# An antibody Fv against a head-tail adaptor protein

The target is a head-tail adaptor protein from Coriobacteriia, possibly a single domain of it.

Target sequence: MRSSEYRDRFALVQTAYEVDEWGEQKPVESTVYEGYCKAVNLSGTEFWSAFEQKMESTMKFYCRWSRALEHLDTTKTKLVWRGREFDILSIDNIESRNFDCTIRAKAVE

Starting Fv: VH: EVQLVQSGAEVKKPGESLKISCKGSGYNINLGDISWVRQMPGKGLEWMGFINPHESFINYAPSFQGQVTISADKSISTAYLQWSSLKASDTAMYYCARQALIGLYWVFDSWGQGTLVTVSS VL: DIQMTQSPSSLSASVGDRVTITCRASQSIDKYLAWYQQKPGKAPKLLIYAASTLQSGVPSRFSGSGSGTDFTLTISSLQPEDFATYYCQQYLGVTDTFGQGTKVEIK

Predicted complex (target, then binder):
């Protein structure tokens, strides 16, 4: 059962900018999605490929597909997991009979 | 500003069914989990399980799996805790609580006022 | 299942005393531990999360420490309003477990 494998929480948080009363742009963060996942480290050739590109802190987050992930602007979205922020590298909507997906994200320093 | 309002106290007999409620307001109902927590008279807090109404995701503590039913109606921002056949040992205070992202961590930031359930012959 | 063992089960202390309550997890929970205060007839109130982060509005006399399996809640100078029962809670992943509670009584 895929749901029994999802033992962690994650959130997708977007930063938008609002103009304040002084005309300055200020960042506003909002949570746009909360889900459940299995988080794993890269291994094997995938790890070494990421290491060569200085992306060795990349992790994979297996989760269920959700419409909230469709058309998400990943350049403005961070993944939050276990007190850490991650930059989203890809969201692979790998077709399967269980409608699962994989989010690859790199830890923010 | 976040509020969880629970249904009123219940006095029941063994074998009866019961469904108690927890209505939330002041937050985005598409976010956060609602947990149920039992506190038997004079005893500590026991986590029973949670529901995420948006994702229809439910997880029970092992000792409560099959003993109660947790459900939700997203359209009215309400979570439910339900028994098909109450026992005297179900006499307790029942709290609902919201687990939500605060900063980078998932915490119980809001609690309902509690629903006292008394089951006696 | 992660078991949380809290000690002591109760204690009596005077106003101004330093009070220490401990909580042990049966396996590592990193920093995913919260502390709650519950007064009679009231719902629990969050004091500390992430083992040591003070919740907004909570007096600075409360502090938390620890990681892994051993955690401590400290009240540096006990006040009359601090008599209550205190609970630790692990929240690693999608399951939660409370400790048994520590009742703090003021002499």
């Amino acid at each position: 059962m895929r749901s029994s494998e999802y033992r962690d929480r994650f959130a997708l948080v977007q930063t938008a900018y609002e103009v304040d009363e002084w005309g300055e742009q200020k960042p506003v963060e909002s949570t746009v999605y909360e889900g459940y996942c299995k988080a794993v480290n890269l291994s094997g050739t995938e790890f070494w490929s990421a290491f060569e590109q200085k992306m060795e802190s990349t992790m994979k987050f297996y989760c269920r597909w959700s419409r909230a992930l469709e058309h998400l602007d990943t350049t403005k979205t961070k993944l939050v997991w276990r007190g850490r922020e991650f930059d989203i590298l890809s969201i692979d909507n790998i077709e399967s009979r269980n409608f699962d997906c994989t989010i690859r994200a790199k830890a923010v320093e | 500003e976040v509020q969880l309002v629970q249904s009123g106290a219940e006095v029941k007999k063994p074998g009866e069914s019961l469904k108690i409620s927890c209505k939330g307001s002041g937050y985005n109902i598409n976010l956060g989990d609602i947990s149920w927590v039992r506190q038997m008279p004079g005893k500590g807090l026991e986590w029973m399980g949670f529901i995420n109404p948006h994702e229809s995701f439910i997880n029970y503590a092992p000792s409560f799996q099959g003993q109660v039913t947790i459900s939700a109606d997203k359209s009215i921002s309400t979570a439910y805790l339900q028994w098909s056949s109450l026992k005297a040992s179900d006499t307790a205070m029942y709290y609902c609580a919201r687990q939500a992202l605060i900063g980078l961590y998932w915490v119980f930031d809001s609690w309902g006022q509690g629903t006292l359930v008394t089951v006696s012959s | 299942d992660i078991q949380m063992t809290q000690s002591p089960s109760s204690l009596s202390a005077s106003v101004g005393d330093r009070v220490t309550i401990t909580c042990r997890a049966s396996q590592s929970i990193d920093k995913y531990l919260a502390w709650y205060q519950q007064k009679p007839g009231k719902a629990p109130k969050l004091l500390i999360y992430a083992a040591s982060t003070l919740q907004s509005g909570v007096p600075s006399r409360f502090s938390g420490s620890g990681s892994g399996t051993d955690f401590t809640l400290t009240i540096s100078s006990l006040q009359p309003e601090d008599f209550a029962t205190y609970y630790c809670q692990q929240y690693l992943g999608v399951t939660d477990t409370f400790g048994q509670g520590t009742k703090v009584e003021i002499k």

The site spans target strands carrying R7 to A11, T31 to Y36, and V80 and E85, along with the loop residues R82 and G83. Binder residues take the prefix H: for the heavy chain or L: for the light chain, and residues without a prefix belong to the target. Numbering is sequential along each chain, with no antibody scheme applied.

All structures and binding effects here are inferred by computation, not observed. Each round is made from, and compared with, the best design so far, called the reference.

## Heavy-chain contacts with G83 and E34

Round 1. What does H:L104G do? In CDR-H3, H:L104 rests against V80, G83 and E85, and its backbone hydrogen-bonds to that of G83.

Result: Predicted binding is much weaker, and the Fv can no longer be placed reliably on the target. Glycine removes the nonpolar side chain and frees the backbone, so it probably costs both packing and loop shape.

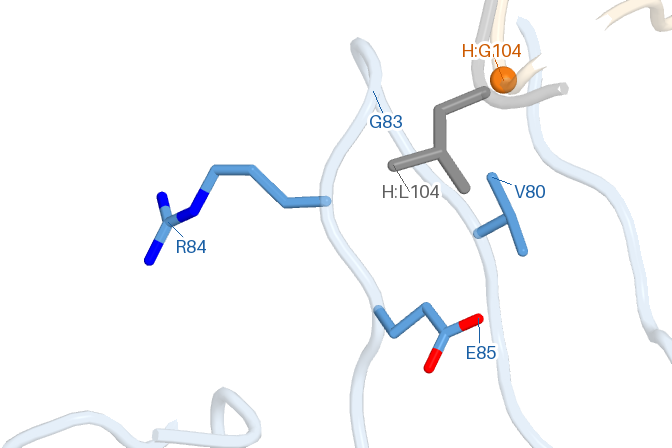
H:L104G beside V80, G83, R84 and E85, with the old side chain in gray, the new residue in orange and the target's residues in blue. Only one of the repeated predictions is pictured each time, with dashes for its possible hydrogen bonds; the text goes by what most predictions agree on, which may be fewer bonds.

Round 2. Next door, H:Y105 lies against G83. How does H:Y105K fare?

Result: The modelled interface deteriorates sharply, leaving no dependable binding geometry. Glycine exposes a flat stretch of backbone, which may suit a ring much better than a flexible, charged chain.

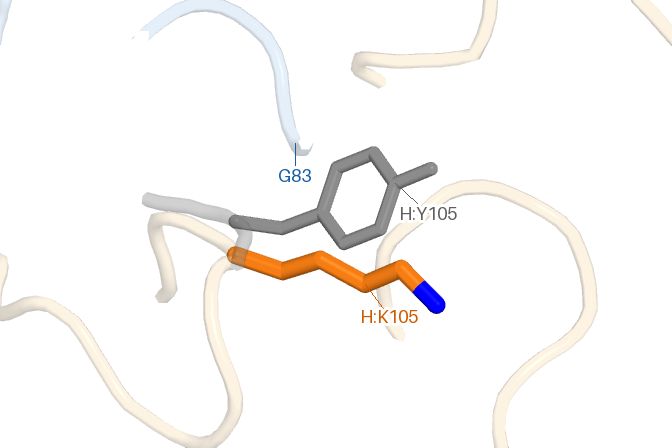
H:Y105K next to target G83.

Round 3. In CDR-H1, H:L31 touches T31, Y33 and E34, while the backbone of H:G32 hydrogen-bonds to E34. What follows from H:L31D with H:G32D?

Result: The pair underperforms badly in silico, and its placement is uncertain. Repulsion between the new carboxylates and E34 is plausible, as is the loss of leucine packing, but the two mutations cannot be judged separately.

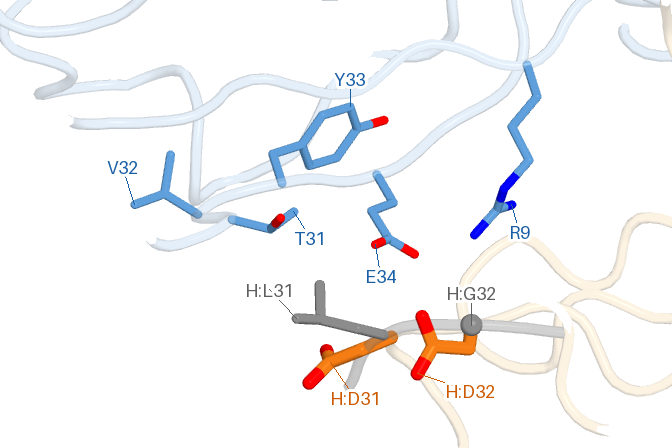
H:L31D and H:G32D near R9, T31, V32, Y33 and E34.

Round 4. What happens when H:Y105F takes the hydroxyl off the ring that meets G83?

Result: Predicted binding is about the same, so the starting design remains the reference. Phenylalanine keeps the G83 contact, and elsewhere H:F50 now touches R9. The ring seems to matter more than its hydroxyl.

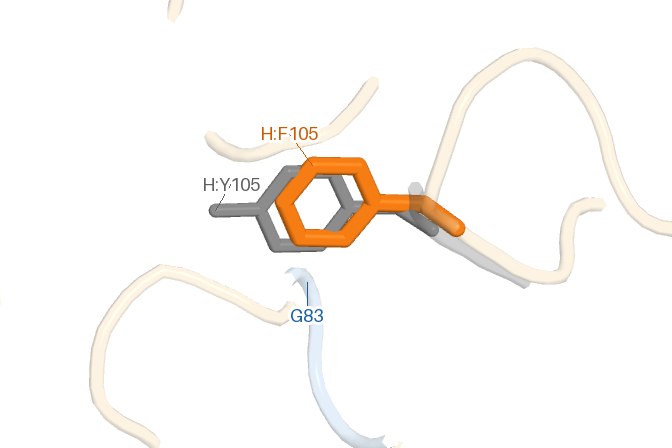
H:Y105F next to target G83.

Round 5. How does H:L31Y behave together with H:Y105K? The leucine contacts T31, Y33 and E34, and the original tyrosine covers G83.

Result: The modelled interaction gets much weaker, with no trustworthy arrangement of the complex. H:Y105K did similar harm alone, so this says little about tyrosine at H:31.

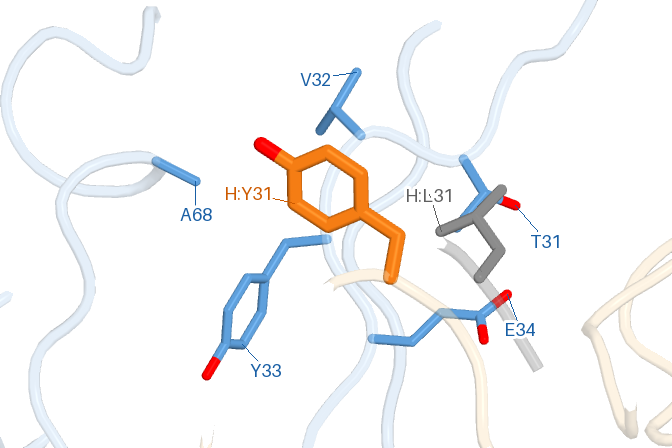
H:L31Y among T31, V32, Y33, E34 and A68.

## The strand surface from R9 to A11

Round 6. H:W106 in CDR-H3 spreads across R9, F10, A11 and E34. What is the effect of H:W106Y?

Result: The variant is inferior by the score. Tyrosine still touches R9, F10 and E34 and adds a hydrogen bond to the F10 backbone, but it loses A11. The new bond may not repay the lost nonpolar contact and the cost of taking a hydroxyl out of water.

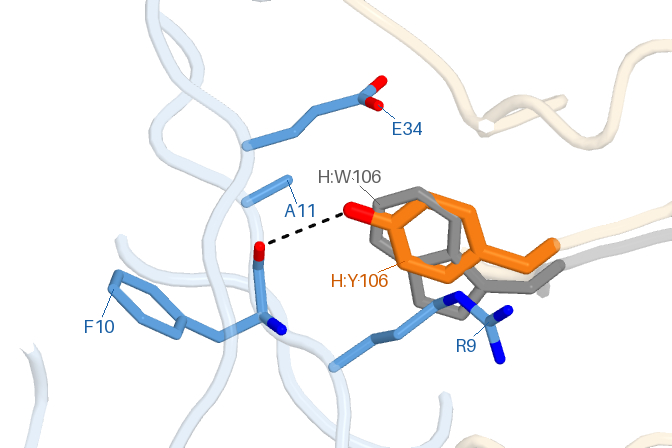
H:W106Y against R9, F10, A11 and E34.

Round 7. What about H:W106F combined with L:G93N? The tryptophan covers R9, F10, A11 and E34, and in CDR-L3 the backbone of L:G93 hydrogen-bonds to R9.

Result: Predicted binding is stronger, and both mutations enter the reference. H:F106 reaches the whole patch, including A11. L:N93 keeps the bond to R9 and also leans on R7. Elsewhere, the H:L101 backbone gains a hydrogen bond to E34, while L:V94 loses touch with D8. A compact, nonpolar ring may let the loop settle closer, though either mutation could be responsible for the gain.

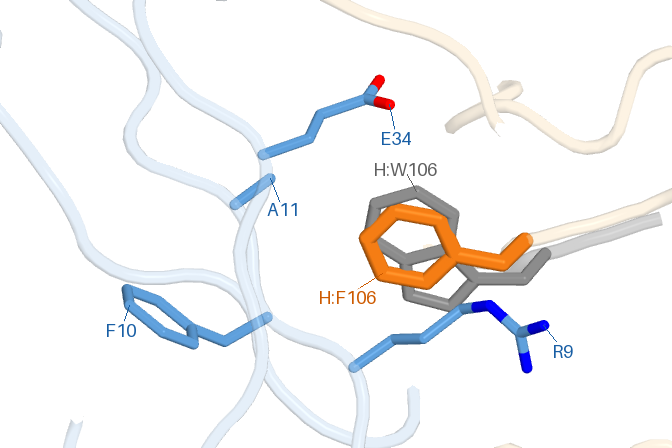
H:W106F against R9, F10, A11 and E34.

Round 8. H:F57 in CDR-H2 sits against Y36, and H:F106 now occupies the patch of R9, F10, A11 and E34. How do H:F57L and H:F106Y fare together?

Result: The modelled interface deteriorates greatly. H:L57 still meets Y36. H:Y106 again trades A11 for a bond to the F10 backbone, and the H:L101 bond to E34 disappears. The hydroxyl may shift the loop, and leucine may cover Y36 less fully, but their shares are unknown.

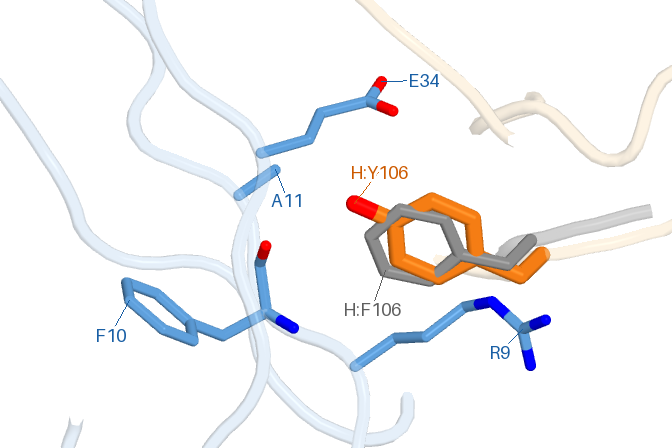
H:F106Y with target R9, F10, A11 and E34.

Round 9. What does H:F106L do, replacing the ring on R9, F10, A11 and E34 with a branched aliphatic chain?

Result: It underperforms by a wide margin in silico and yields no reliable docking. Being nonpolar is apparently not enough here, and the patch probably needs the reach and flat face of a ring.

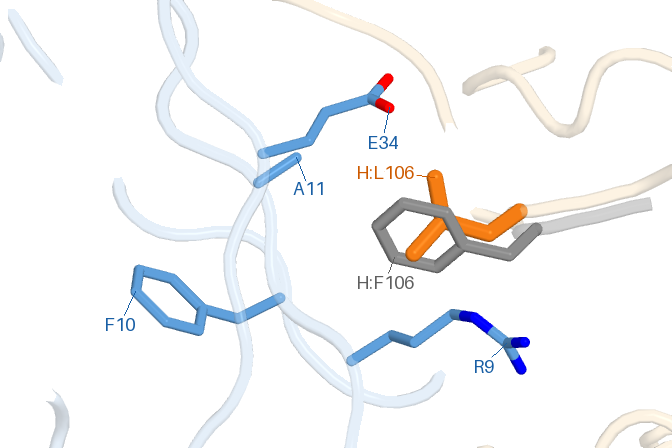
H:F106L with target R9, F10, A11 and E34.

Round 10. In the reference, L:D96 of CDR-L3 forms a salt bridge with R9. What comes of L:D96P?

Result: The modelled interaction gets weaker. Proline makes no consistent contact with the target, and the L:N93 backbone loses its bond to R9. Besides removing the charge, proline may bend the loop away from its binding shape.

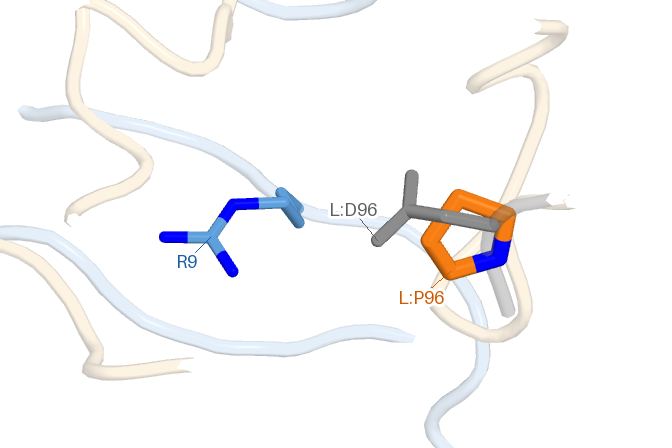
L:D96P near target R9.

## The R82–G83 loop and the adjoining strands

Round 11. H:L104 nestles against V80, G83 and E85, with a main-chain hydrogen bond to G83. How does H:L104F compare?

Result: Predicted binding is weaker. Phenylalanine keeps the same partners and the hydrogen bond, so the contacts do not explain the loss. Taken with the glycine variant, it suggests that the spot suits leucine's size and shape.

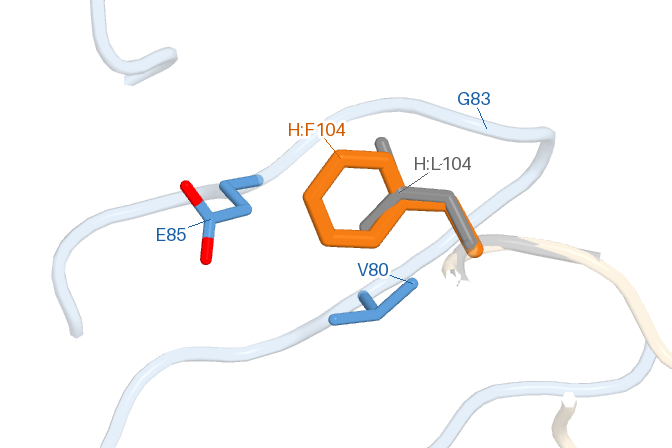
H:L104F beside V80, G83 and E85.

Round 12. What happens when H:F106D puts a carboxylate where the ring meets R9, F10, A11 and E34?

Result: This design is far inferior by the score, and its binding mode is unresolved. Aspartate could in principle pair with R9, but it gives up the ring's surface and may be repelled by E34.

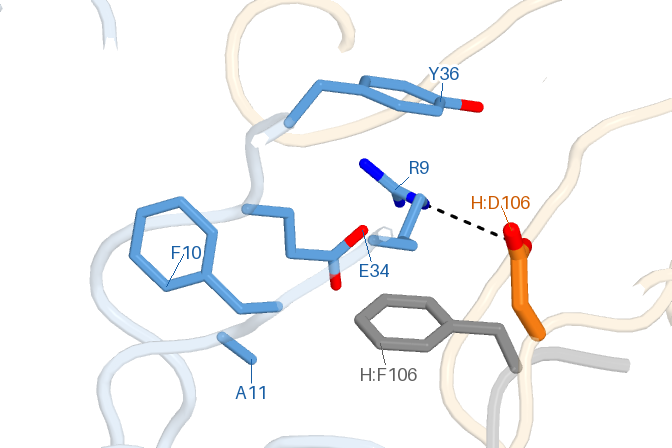
H:F106D among R9, F10, A11, E34 and Y36.

Round 13. In CDR-L1, L:Y32 lies along R82 and hydrogen-bonds to its backbone. What does L:Y32L change?

Result: The modelled interface improves, and L:Y32L joins H:W106F and L:G93N in the reference. Leucine stays against R82 without the tyrosine's hydrogen bond, while the backbone of L:L92 gains one to R82. The smaller side chain may give the arginine room to reach CDR-L3.

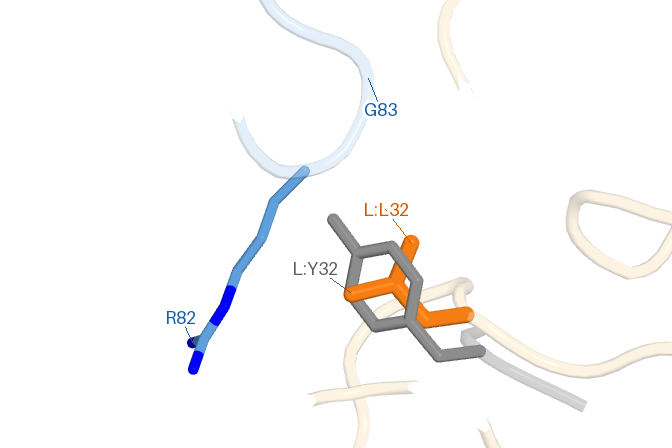
L:Y32L beside R82 and G83.

Round 14. H:Y105 covers G83, and H:F106 covers R9, F10, A11 and E34. What is the effect of H:Y105L with H:F106Y?

Result: Predicted binding is far weaker, and no dependable complex emerges. Tyrosine at H:106 has accompanied losses before, and leucine removes the ring from H:105, as lysine did. Both may contribute, though this round isolates neither.

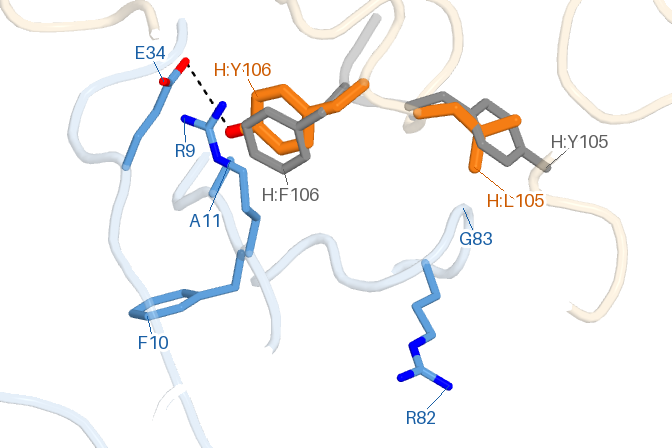
H:F106Y and H:Y105L with R9, F10, A11, E34, R82 and G83.

Round 15. L:L32 now touches R82. How does L:L32F, which puts a ring back at this position, perform?

Result: The modelled interaction is essentially unchanged, and the reference keeps leucine. Phenylalanine also contacts R82. The L:L92 bond to R82 is lost while L:V94 regains D8, and these shifts may offset each other. Since phenylalanine matches leucine, the gain in round 13 may owe more to dropping the hydroxyl than to size or the L:L92 bond.

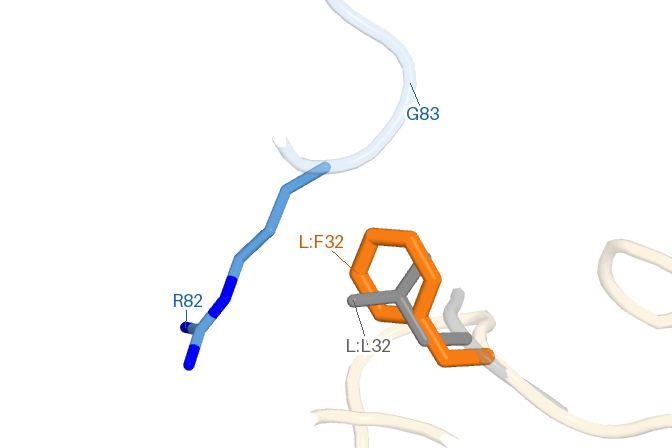
L:L32F beside R82 and G83.

## CDR-H3 around R9

Round 16. H:Q99 hydrogen-bonds to R9. What does H:Q99D do by placing a negative charge there?

Result: The variant underperforms in silico. H:D99 forms a salt bridge with R9, but R9 loses its salt bridge to L:D96 and its bond to the L:N93 backbone. H:E55 also stops packing against Y33. The aspartate may draw R9 away from its light-chain partners, at a cost greater than the new pair returns.

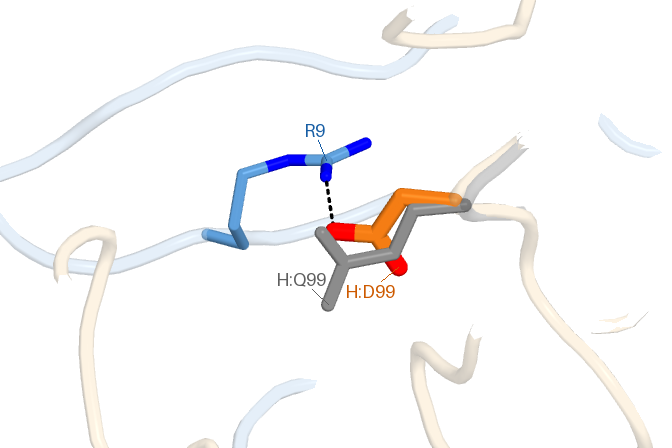
H:Q99D next to target R9.

Round 17. And what of H:Q99R, which replaces the glutamine bonded to R9 with a positive residue?

Result: The modelled interaction gets stronger, and H:Q99R is carried into the reference. H:R99 lies against R9 despite their like charges, while the L:D96 salt bridge to R9 and a contact between H:L101 and A11 are lost. These contacts do not readily explain the gain. Arginines can stack, and nearby acidic residues such as H:D33 might temper the repulsion, but that is conjecture.

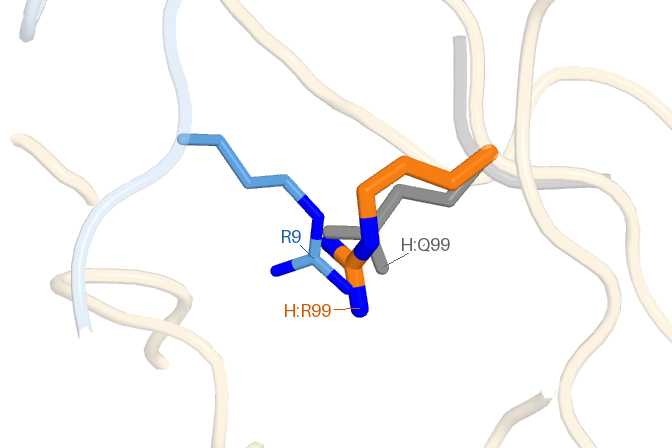
H:Q99R next to target R9.

Round 18. How does H:F106Y fare on its own, adding a hydroxyl to the ring on R9, F10, A11 and E34?

Result: Predicted binding is weaker, so phenylalanine stays. Tyrosine once more bonds to the F10 backbone and loses A11. With no other mutation present, the loss traces to the hydroxyl, which probably pulls the ring out of its preferred seat.

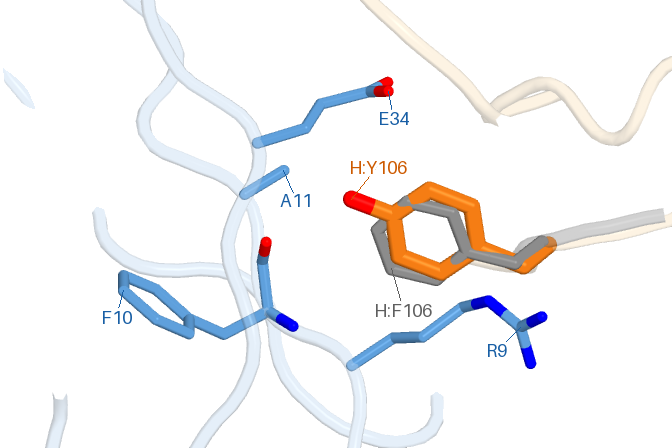
H:F106Y against R9, F10, A11 and E34.

## The whole interface

The best design is the one from round 17, carrying H:Q99R, H:W106F, L:Y32L and L:G93N. It is far superior to the start by the score, and its interface is predicted with confidence.

Final Fv: VH: EVQLVQSGAEVKKPGESLKISCKGSGYNINLGDISWVRQMPGKGLEWMGFINPHESFINYAPSFQGQVTISADKSISTAYLQWSSLKASDTAMYYCARRALIGLYFVFDSWGQGTLVTVSS VL: DIQMTQSPSSLSASVGDRVTITCRASQSIDKLLAWYQQKPGKAPKLLIYAASTLQSGVPSRFSGSGSGTDFTLTISSLQPEDFATYYCQQYLNVTDTFGQGTKVEIK

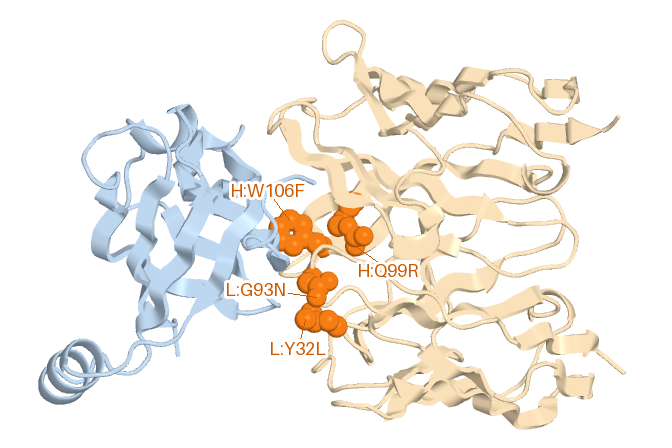
The final complex, with the target in pale blue, the binder in pale orange and the side chains that differ from the start as orange spheres.

The predictions favor a run of well-fitted hydrophobic side chains in CDR-H3. Leucine does best at H:104, against V80, G83 and E85, and either tyrosine or phenylalanine serves at H:105, over G83. At H:106 they favor a ring that reaches A11 as well as R9, F10 and E34. Phenylalanine outperforms tyrosine, leucine and aspartate there in silico, although its advantage over tryptophan is seen only alongside L:G93N.

Around R9, the favored arrangement has arginine at H:99, a salt bridge from H:D33 and a backbone hydrogen bond from L:N93. Against R82, the predictions prefer a nonpolar residue at L:32, either leucine or phenylalanine. H:L31 and H:G32 hold the strand around E34, and H:F50, H:N52, H:E55 and H:F57 surround Y36, but none of these is tested alone.

The predictions disfavor glycine or phenylalanine at H:104, lysine at H:105, paired aspartates at H:31 and H:32, and proline at L:96. They also argue against adding a polar bond at the expense of existing contacts: both H:Y106 and H:D99 gain one, and both weaken predicted binding.